# Editing a minibinder against DNA-3-methyladenine glycosylase I

The binder covered a patchwork of helices and loops on DNA-3-methyladenine glycosylase I from Chloroflexota, where exposed backbone and greasy side chains lay among several arginines. The binder itself was a helical, 77-residue miniprotein with a looping tail. All structures and outcomes here were computed, and none was checked by experiment.

Target sequence: MEATETTDQAHDHRAPQQIVPQRTGDYLEVMSKAIFQTGISWKVVENKWPGIHDAFRGFDHRLVASFNEAELAELSADPRVIRNRRKIEAIVDNARTMLDLEEQHGGFQNYLRSHGDFDATVAELRKRFKFLGEMGCFYFLYVVGEEVPSYEDWCRSRGREPMTAAAPKGA

Starting binder: NEIEEFLAEGDQEDFYMAVAETGKGLEELVELYGEKILPAFEEFVEKLKNGEDPEEAVEDFMDDLMHYGQPPFDFNQ

A model of the two together, with the target as the first chain:
């Protein structure tokens, strides 16, 4: 029976599920997922996510920010994660950055909304956070419910063809 | 897919640098992500030839691959 095929196709072709962040750790979790998805299939990351979530202590940003060198080494050897040391180090550094920014702005959402527009927000995120590219920023802002431009327009402005439903033939 | 399993277990940056340096593995990447990755890959190789920071170049390419993830996202909702 091909019921899983239909479910997979619907899931495969839809936007990532958006959330309403309830704590700074929710922002960290989404950003960290974007980082792990960089250079790897989103399906692989989704399949491993329950284990990654547990390994990163549920993405409590204060706990992750406190990880020491021994904890980093343990994570880098943990088969539940994607064992890319650079990504794991970036996630811990990003947690520390989020902790500082939430304190400075009275909440992480206030930080995100302090930059004026999408392009300024992306530039600021890429300046402050590690391993976060332009697509990573778009994914992050979209998922956490911040305003983003039309995906088609944004891809075009970057010189990339959007991965949406194919245009009619003859275009 | 053997490349997806290899990538999930290893250092993605080293893999993509090796593809850029040798060309080995590019056909498998095109089978995985589609021909639409080729402009991004050519850009990546050109950055390396121009002496740009290799770490930044590979991260930019890996970020570009998120456009072409498997399966592709449709953000037009």
């Amino acid at each position: 029976m091909e019921a899983t095929e239909t479910t997979d196709q619907a899931h495969d072709h839809r936007a990532p599920q958006q959330i309403v962040p309830q704590r700074t750790g929710d922002y960290l979790e989404v950003m960290s997922k974007a980082i792990f998805q960089t250079g790897i299939s989103w399906k692989v990351v989704e399949n491993k996510w329950p284990g990654i979530h547990d390994a990163f202590r549920g993405f409590d940003h204060r706990l992750v920010a406190s990880f020491n060198e021994a904890e980093l080494a343990e994570l880098s050897a943990d088969p539940r994660v994607i064992r890319n040391r650079r990504k794991i180090e970036a996630i811990v550094d990003n947690a520390r950055t989020m902790l500082d920014l939430e304190e400075q702005h009275g909440g992480f959402q206030n930080y995100l909304r302090s930059h004026g527009d999408f392009d300024a927000t992306v530039a600021e995120l890429r300046k402050r956070f590690k391993f976060l590219g332009e697509m990573g920023c778009f994914y992050f802002l979209y998922v956490v419910g911040e305003e983003v431009p039309s995906y088609e327009d944004w891809c075009r402005s970057r010189g990339r063809e959007p991965m949406t439903a194919a245009a009619p033939k003859g275009a | 897919n053997e490349i997806e399993e290899f990538l999930a277990e290893g250092d993605q940056e080293d893999f993509y640098m090796a593809v850029a340096e040798t060309g080995k593995g590019l056909e498998e990447l095109v089978e995985l992500y589609g021909e639409k990755i080729l402009p991004a890959f050519e850009e990546f190789v050109e950055k390396l030839k121009n002496g740009e920071d290799p770490e930044e170049a590979v991260e930019d390419f890996m970020d570009d691959l998120m456009h072409y993830g498997q399966p592709p996202f449709d953000f037009n909702q």

Each mutant was built on and compared with the baseline, meaning the best design up to that point. Edited residues always belong to the binder.

Mutant 1. Put simply, glutamate in place of Asp14, proline in place of Ala40 and isoleucine in place of Glu59 together made the binder stick more tightly in the prediction. Position 14 made no lasting contact either way. Pro40 rested against target Arg160, which alanine had only grazed. Ile59 kept glutamate's contact with target Phe131, offering the ring a greasier neighbour. No single edit could be credited, and all three entered the baseline.

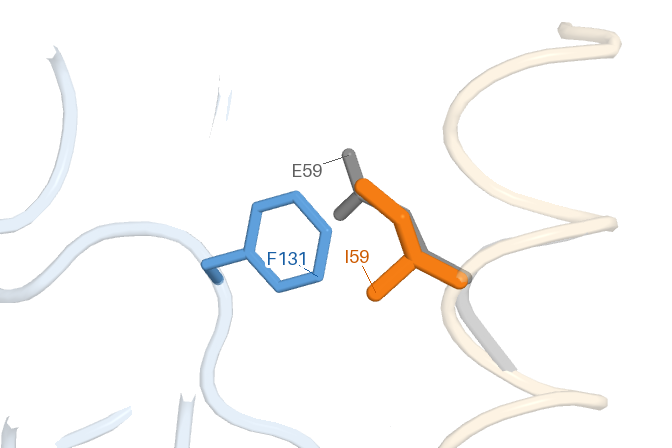
Isoleucine in place of Glu59 beside target Phe131, with the old side chain gray, the new one orange and the target's residues blue. The close-ups each come from a single predicted structure, whose polar contacts are dashed; only those that persist from model to model count as bonds in the text.

Mutant 2. Tyrosine in place of Leu7 was classed as lowering predicted affinity. Leucine, in the first helix, had brushed target Gly39 and Ile40, whereas tyrosine lay against Ile40 and Ser41. Binder Gln12, however, lost its hydrogen bond to target Lys87, so the larger ring may have displaced its neighbours.

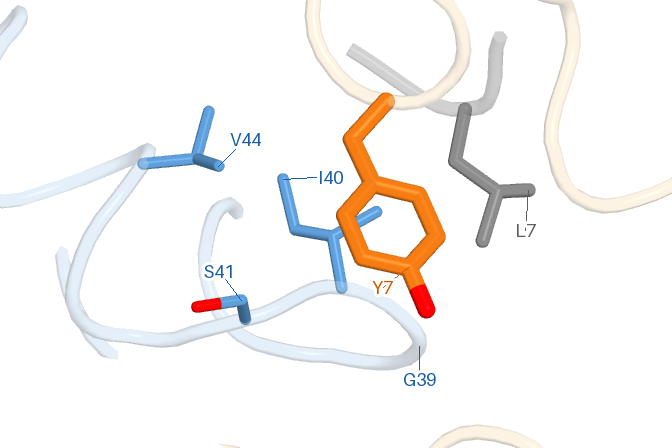
Tyrosine in place of Leu7, with target Gly39, Ile40, Ser41 and Val44.

Mutant 3. Leucine in place of each of Gln12, Asp63 and Pro71 was flagged as probably far looser than the baseline, and the model could not place the binder reliably. Gln12 had hydrogen-bonded to target Asn84 and Lys87, Asp63 to the target backbone from Glu134 to Gly136, and Pro71 had nestled against target Trp42. Leucine's side chain cannot form hydrogen bonds, a plausible cost, though the edits could not be separated.

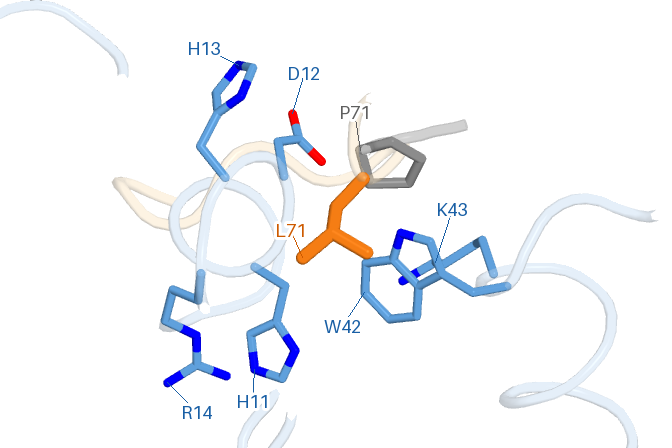
Leucine in place of Pro71, overlaid on the baseline pose, near target Asp12, Trp42 and Lys43.

Mutant 4. With isoleucine in place of His67, the target was expected to find the binder a tighter partner. Histidine, in the fifth helix, had touched target Met135 and Trp154 and hydrogen-bonded to Tyr151. Isoleucine gave up that bond, kept Met135, and reached target Cys155, Arg160 and Pro162, while binder Tyr68 gained a hydrogen bond to the backbone of target Glu161. Nonpolar fit seemed to outweigh the lost bond, and Ile67 joined the baseline.

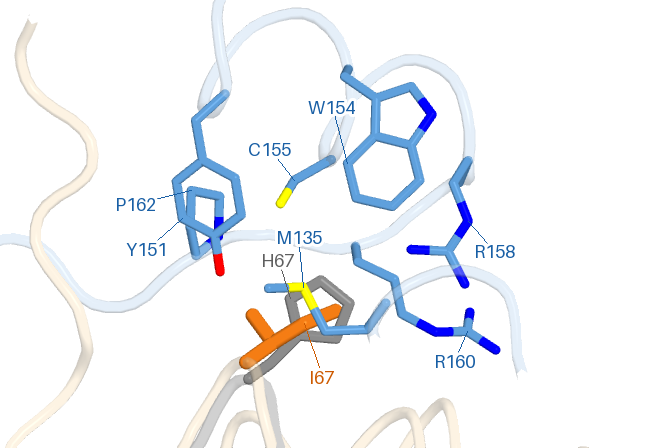
Isoleucine in place of His67, among target Met135, Tyr151, Cys155, Arg160 and Pro162.

Mutant 5. In short, proline in place of Ile67 made the modelled binder hold less tightly. Of isoleucine's target partners, only Met135 remained. Proline probably reached too little of the pocket, and its missing backbone NH may also have strained the helix.

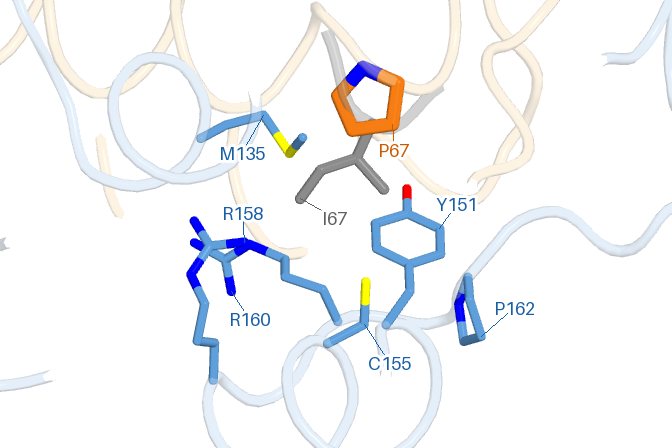
Proline in place of Ile67, with target Met135, Cys155, Arg160 and Pro162.

Mutant 6. Aspartate in place of both Glu4 and Lys36, with asparagine in place of Asp74, was rated affinity-lowering in the prediction. Asp4 kept the hydrogen bond to target Ser41. Asp36 lost lysine's bond to the backbone of target Pro162 and put a negative charge near target Glu161. Asn74 lost the tail's contacts with target His13, Arg14 and Ala15. Either loss could have contributed.

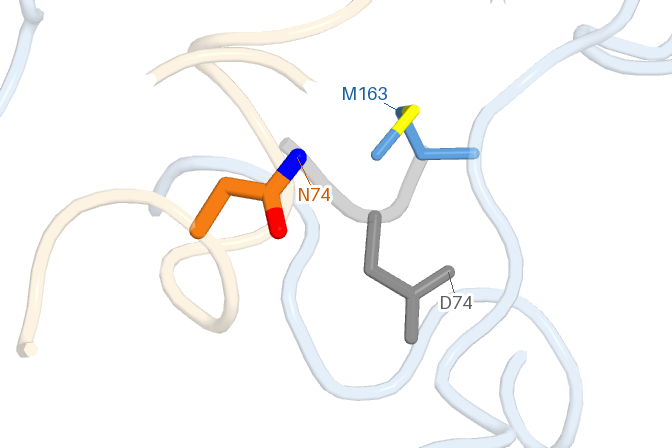
Asparagine in place of Asp74, with the old binder overlaid on the new pose, near target Met163.

Mutant 7. Glutamine in place of Met62 came out as probably much looser than the baseline. This fifth-helix position still touched target Thr38 and Gly39 and kept its backbone hydrogen bond to Gly39, but no longer met Phe131. Binder Gln12 also lost its bond to target Asn84. A polar amide was apparently a poor substitute for methionine against the aromatic ring.

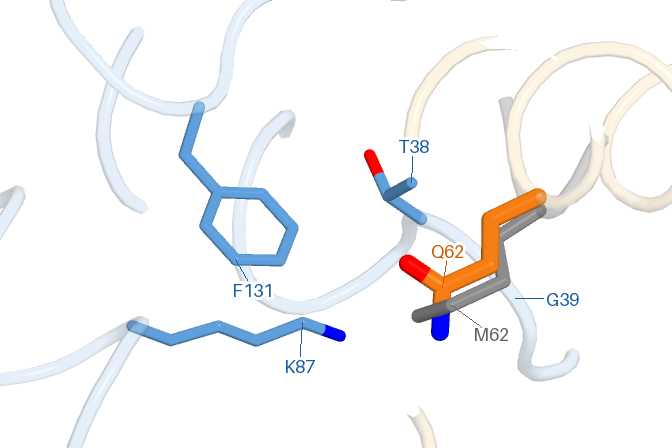
Glutamine in place of Met62, with target Thr38, Gly39, Lys87 and Phe131.

Mutant 8. Given isoleucine in place of Tyr33, tyrosine in place of Phe73 and serine in place of Asp74, the target was predicted to find a far looser partner, and no dependable pose emerged. Tyr33 had only skimmed the target, but Phe73 had sat among target Pro16, Trp42 and Tyr139, and Asp74 had paired backbones with target Ala15. Disturbing the tail was one possible cause, though no edit was isolated.

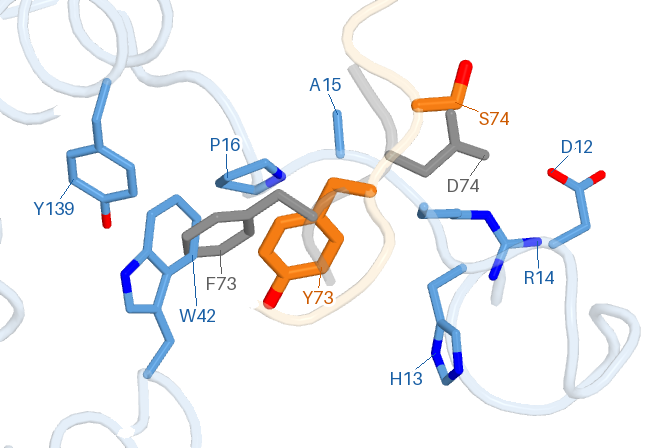
Tyrosine in place of Phe73 and serine in place of Asp74, with target Arg14, Ala15, Pro16, Trp42 and Tyr139.

Mutant 9. Simply put, methionine in place of Phe75 weakened the predicted hold. The tail's phenylalanine had filled a pocket of target Pro16, Met135, Phe138, Tyr142 and Tyr151, whereas methionine found no stable contact. This aromatic pocket seemed to need a flat, rigid ring as well as greasiness.

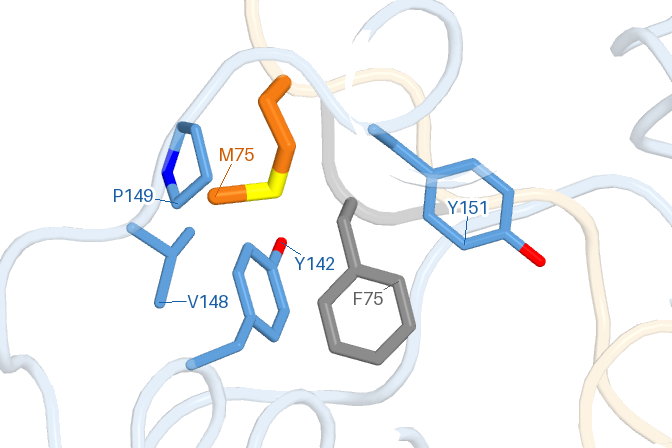
Methionine in place of Phe75, with the old binder overlaid on the new pose, near target Tyr142 and Tyr151.

Mutant 10. Tyrosine in place of Asp64 was classed as sharply lowering computed affinity. Aspartate had formed salt bridges from the fifth helix to target Arg158 and Arg160. Tyrosine still leaned on Arg160 but made neither bridge, suggesting that negative charge mattered here.

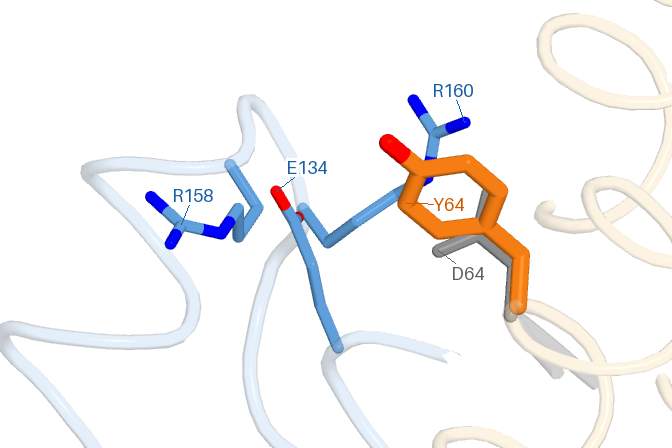
Tyrosine in place of Asp64, with target Glu134, Arg158 and Arg160.

Mutant 11. Alanine in place of Lys36 was flagged as likely to be far looser than the baseline. From the fourth helix, lysine had lain along target Glu161 and hydrogen-bonded to the backbone of Pro162. Alanine reached neither, and binder Ile67 also lost target Pro162. Lysine may have steadied this target loop, although that left unexplained why mutant 6, which also removed it, suffered less.

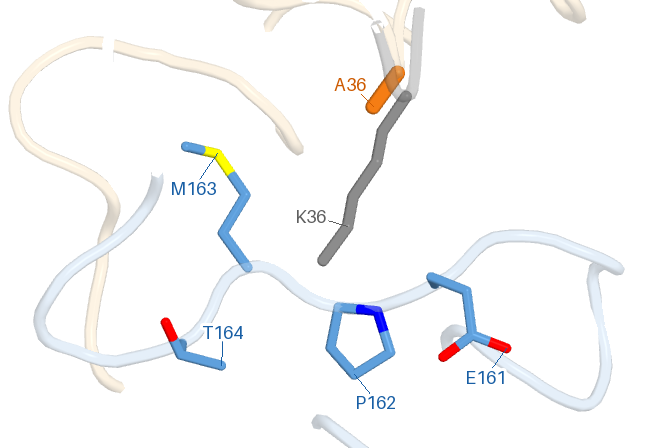
Alanine in place of Lys36, beside the target loop from Glu161 to Thr164.

Mutant 12. With asparagine in place of Glu13, serine in place of Asp64 and methionine in place of Phe73, the target was expected to find a much looser partner. Asn13 kept the hydrogen bond to target Asn84. Ser64 lost both salt bridges, and Met73 stayed on target Trp42 but left Pro16 and Tyr139 for Arg14 and Ala15. The lost charge echoed mutant 10, but its share was uncertain.

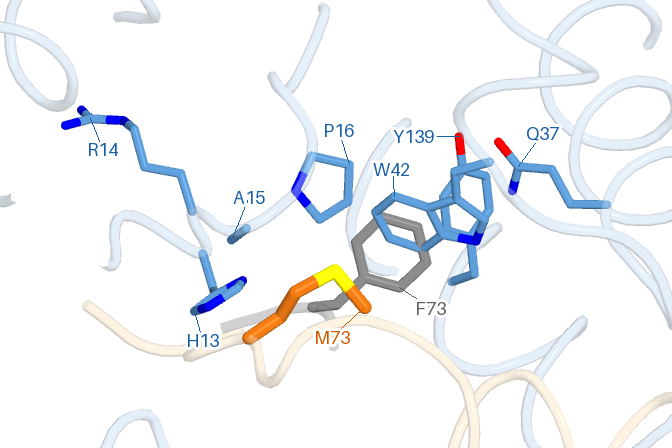
Methionine in place of Phe73, with target Arg14, Ala15, Pro16, Trp42 and Tyr139.

Mutant 13. Put plainly, threonine in place of Tyr16, glutamine in place of Lys36 and glutamate in place of Tyr68 made predicted binding far weaker, leaving the binder's position unresolved. Tyr16 had hydrogen-bonded to the backbone of target Gly39, while Lys36 and Tyr68 had held the target loop around Glu161. The shorter replacements may have released both sites, but blame could not be divided.

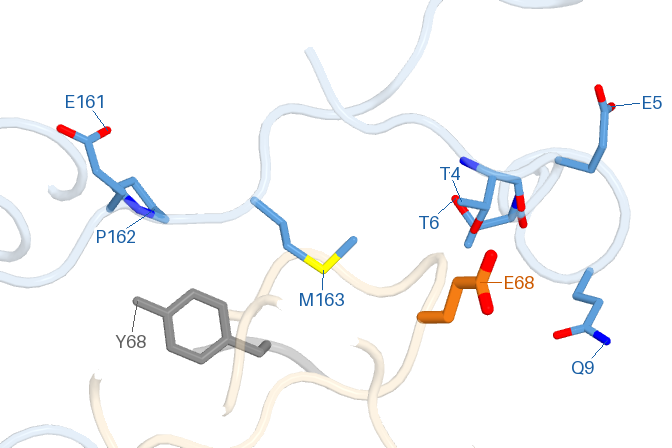
Glutamate in place of Tyr68, overlaid on the baseline pose, near target Glu161, Pro162 and Met163.

Mutant 14. Serine in place of Gly69 was rated affinity-enhancing in the prediction. Glycine, just after the fifth helix, had made no lasting contact, and serine only grazed target Trp42, so contacts hardly explained the gain. Serine may have restricted the flexible start of the tail. It was carried into the baseline.

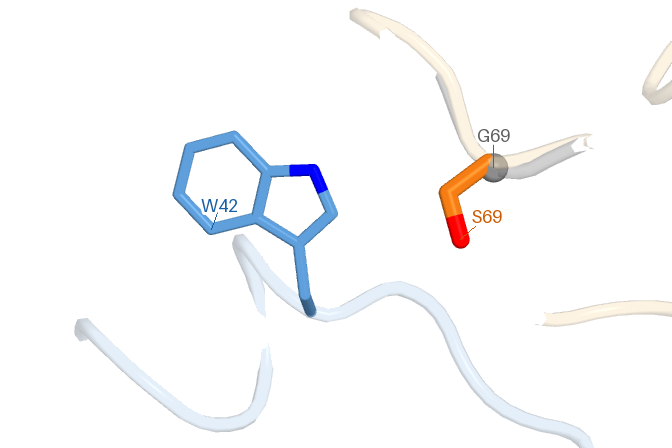
Serine in place of Gly69, near target Trp42.

Mutant 15. Leucine in place of Pro72 came out as probably looser than the baseline. Proline had rested on target Met163, whereas leucine merely brushed target Arg14. Binder Pro71 lost its backbone hydrogen bond to target Trp42, and binder Phe73 left target Tyr139. The proline ring had likely held the tail in shape.

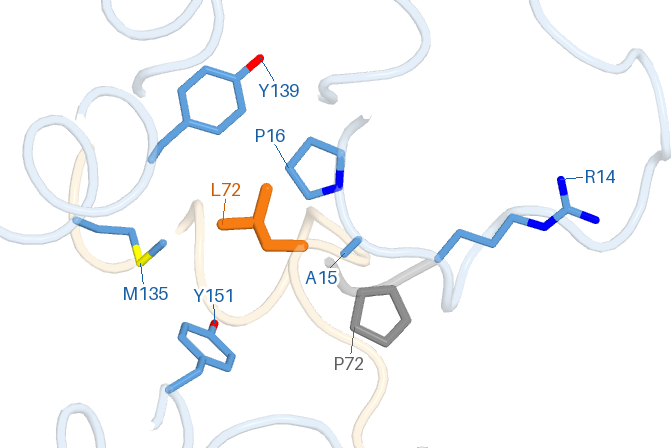
Leucine in place of Pro72, with the old binder overlaid on the new pose, near target Arg14, Ala15 and Pro16.

Mutant 16. With isoleucine in place of Glu55, the target was predicted to find an essentially unchanged partner. Isoleucine settled against target Arg86, which glutamate had scarcely reached. This peripheral contact apparently added little, and the baseline kept glutamate.

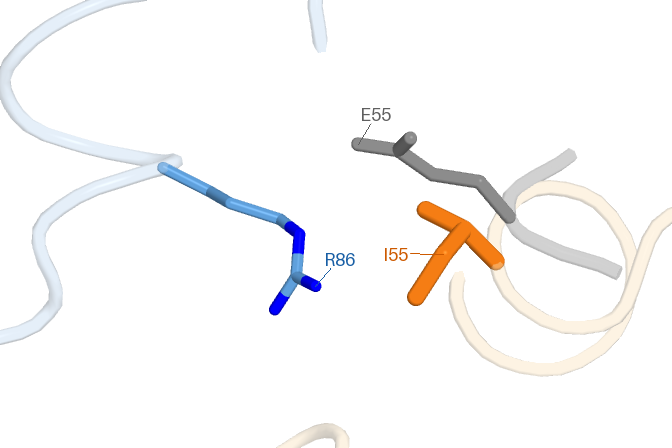
Isoleucine in place of Glu55, beside target Arg86.

Mutant 17. In short, methionine in place of Ile59 made the modelled binder stick far less tightly. It kept target Phe131 and added Thr38 and Leu132, but binder Asp60 lost its salt bridge to target Arg126, and binder Ile67 left target Cys155. Methionine's extra reach may have shifted the fifth helix, at a cost the new contacts did not repay.

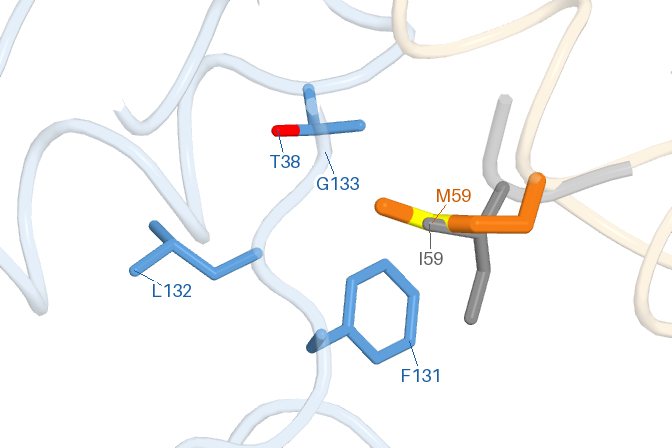
Methionine in place of Ile59, with target Thr38, Phe131, Leu132 and Gly133.

Mutant 18. Phenylalanine in place of Gln12 was classed as greatly lowering predicted affinity. The ring lay against target Arg86 and Phe131, abandoning glutamine's hydrogen bonds to Asn84 and Lys87. Along the same second helix, binder Glu13 and Tyr16 lost their bonds to target Asn84 and Gly39. Consistent with mutant 3, this position seemed to need a polar side chain.

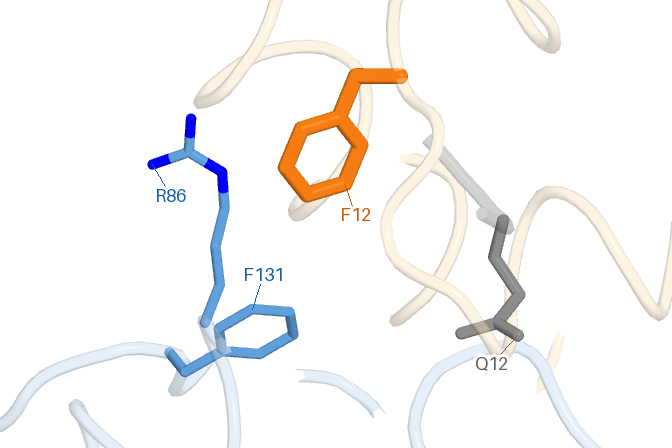
Phenylalanine in place of Gln12, with the old binder overlaid on the new pose, near target Arg86 and Phe131.

The best design overall was mutant 14, carrying Glu14, Pro40, Ile59, Ile67 and Ser69. It was predicted to bind far better than the start, with a confidently modelled interface.

Final binder: NEIEEFLAEGDQEEFYMAVAETGKGLEELVELYGEKILPPFEEFVEKLKNGEDPEEAVIDFMDDLMIYSQPPFDFNQ

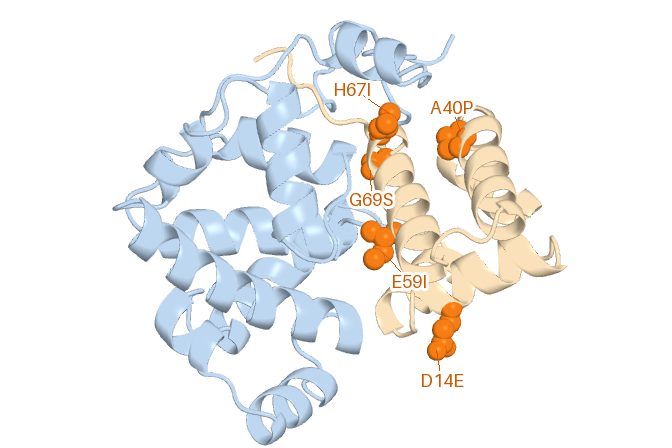
The final complex, with the target pale blue, the binder pale orange and the side chains that differ from the start as orange spheres.

The predictions favored a fifth helix with well-fitted nonpolar side chains: Ile59 and Met62 on target Phe131, and Ile67 between target Met135 and Pro162. Acids accompanied them, with binder Asp64 bridging target Arg158 and Arg160, Asp60 meeting target Arg126, and Asp63 bonding to target backbone, though the last two were never edited alone. On the flanks, the predictions favored polar Gln12 for target Asn84 and Lys87, and the long Lys36, alongside Tyr68, for the loop around target Glu161. In the tail, they favored Ser69, a rigid Pro72 and an aromatic Phe75, with Phe73 and Asp74 supported only by combined edits.

The changes to avoid, by these predictions, were removing the charge at binder position 64, putting an amide at 62 or proline at 67, trimming Lys36, and adding bulk or reach at 7, 12 or 59, where new contacts came at the expense of existing polar bonds.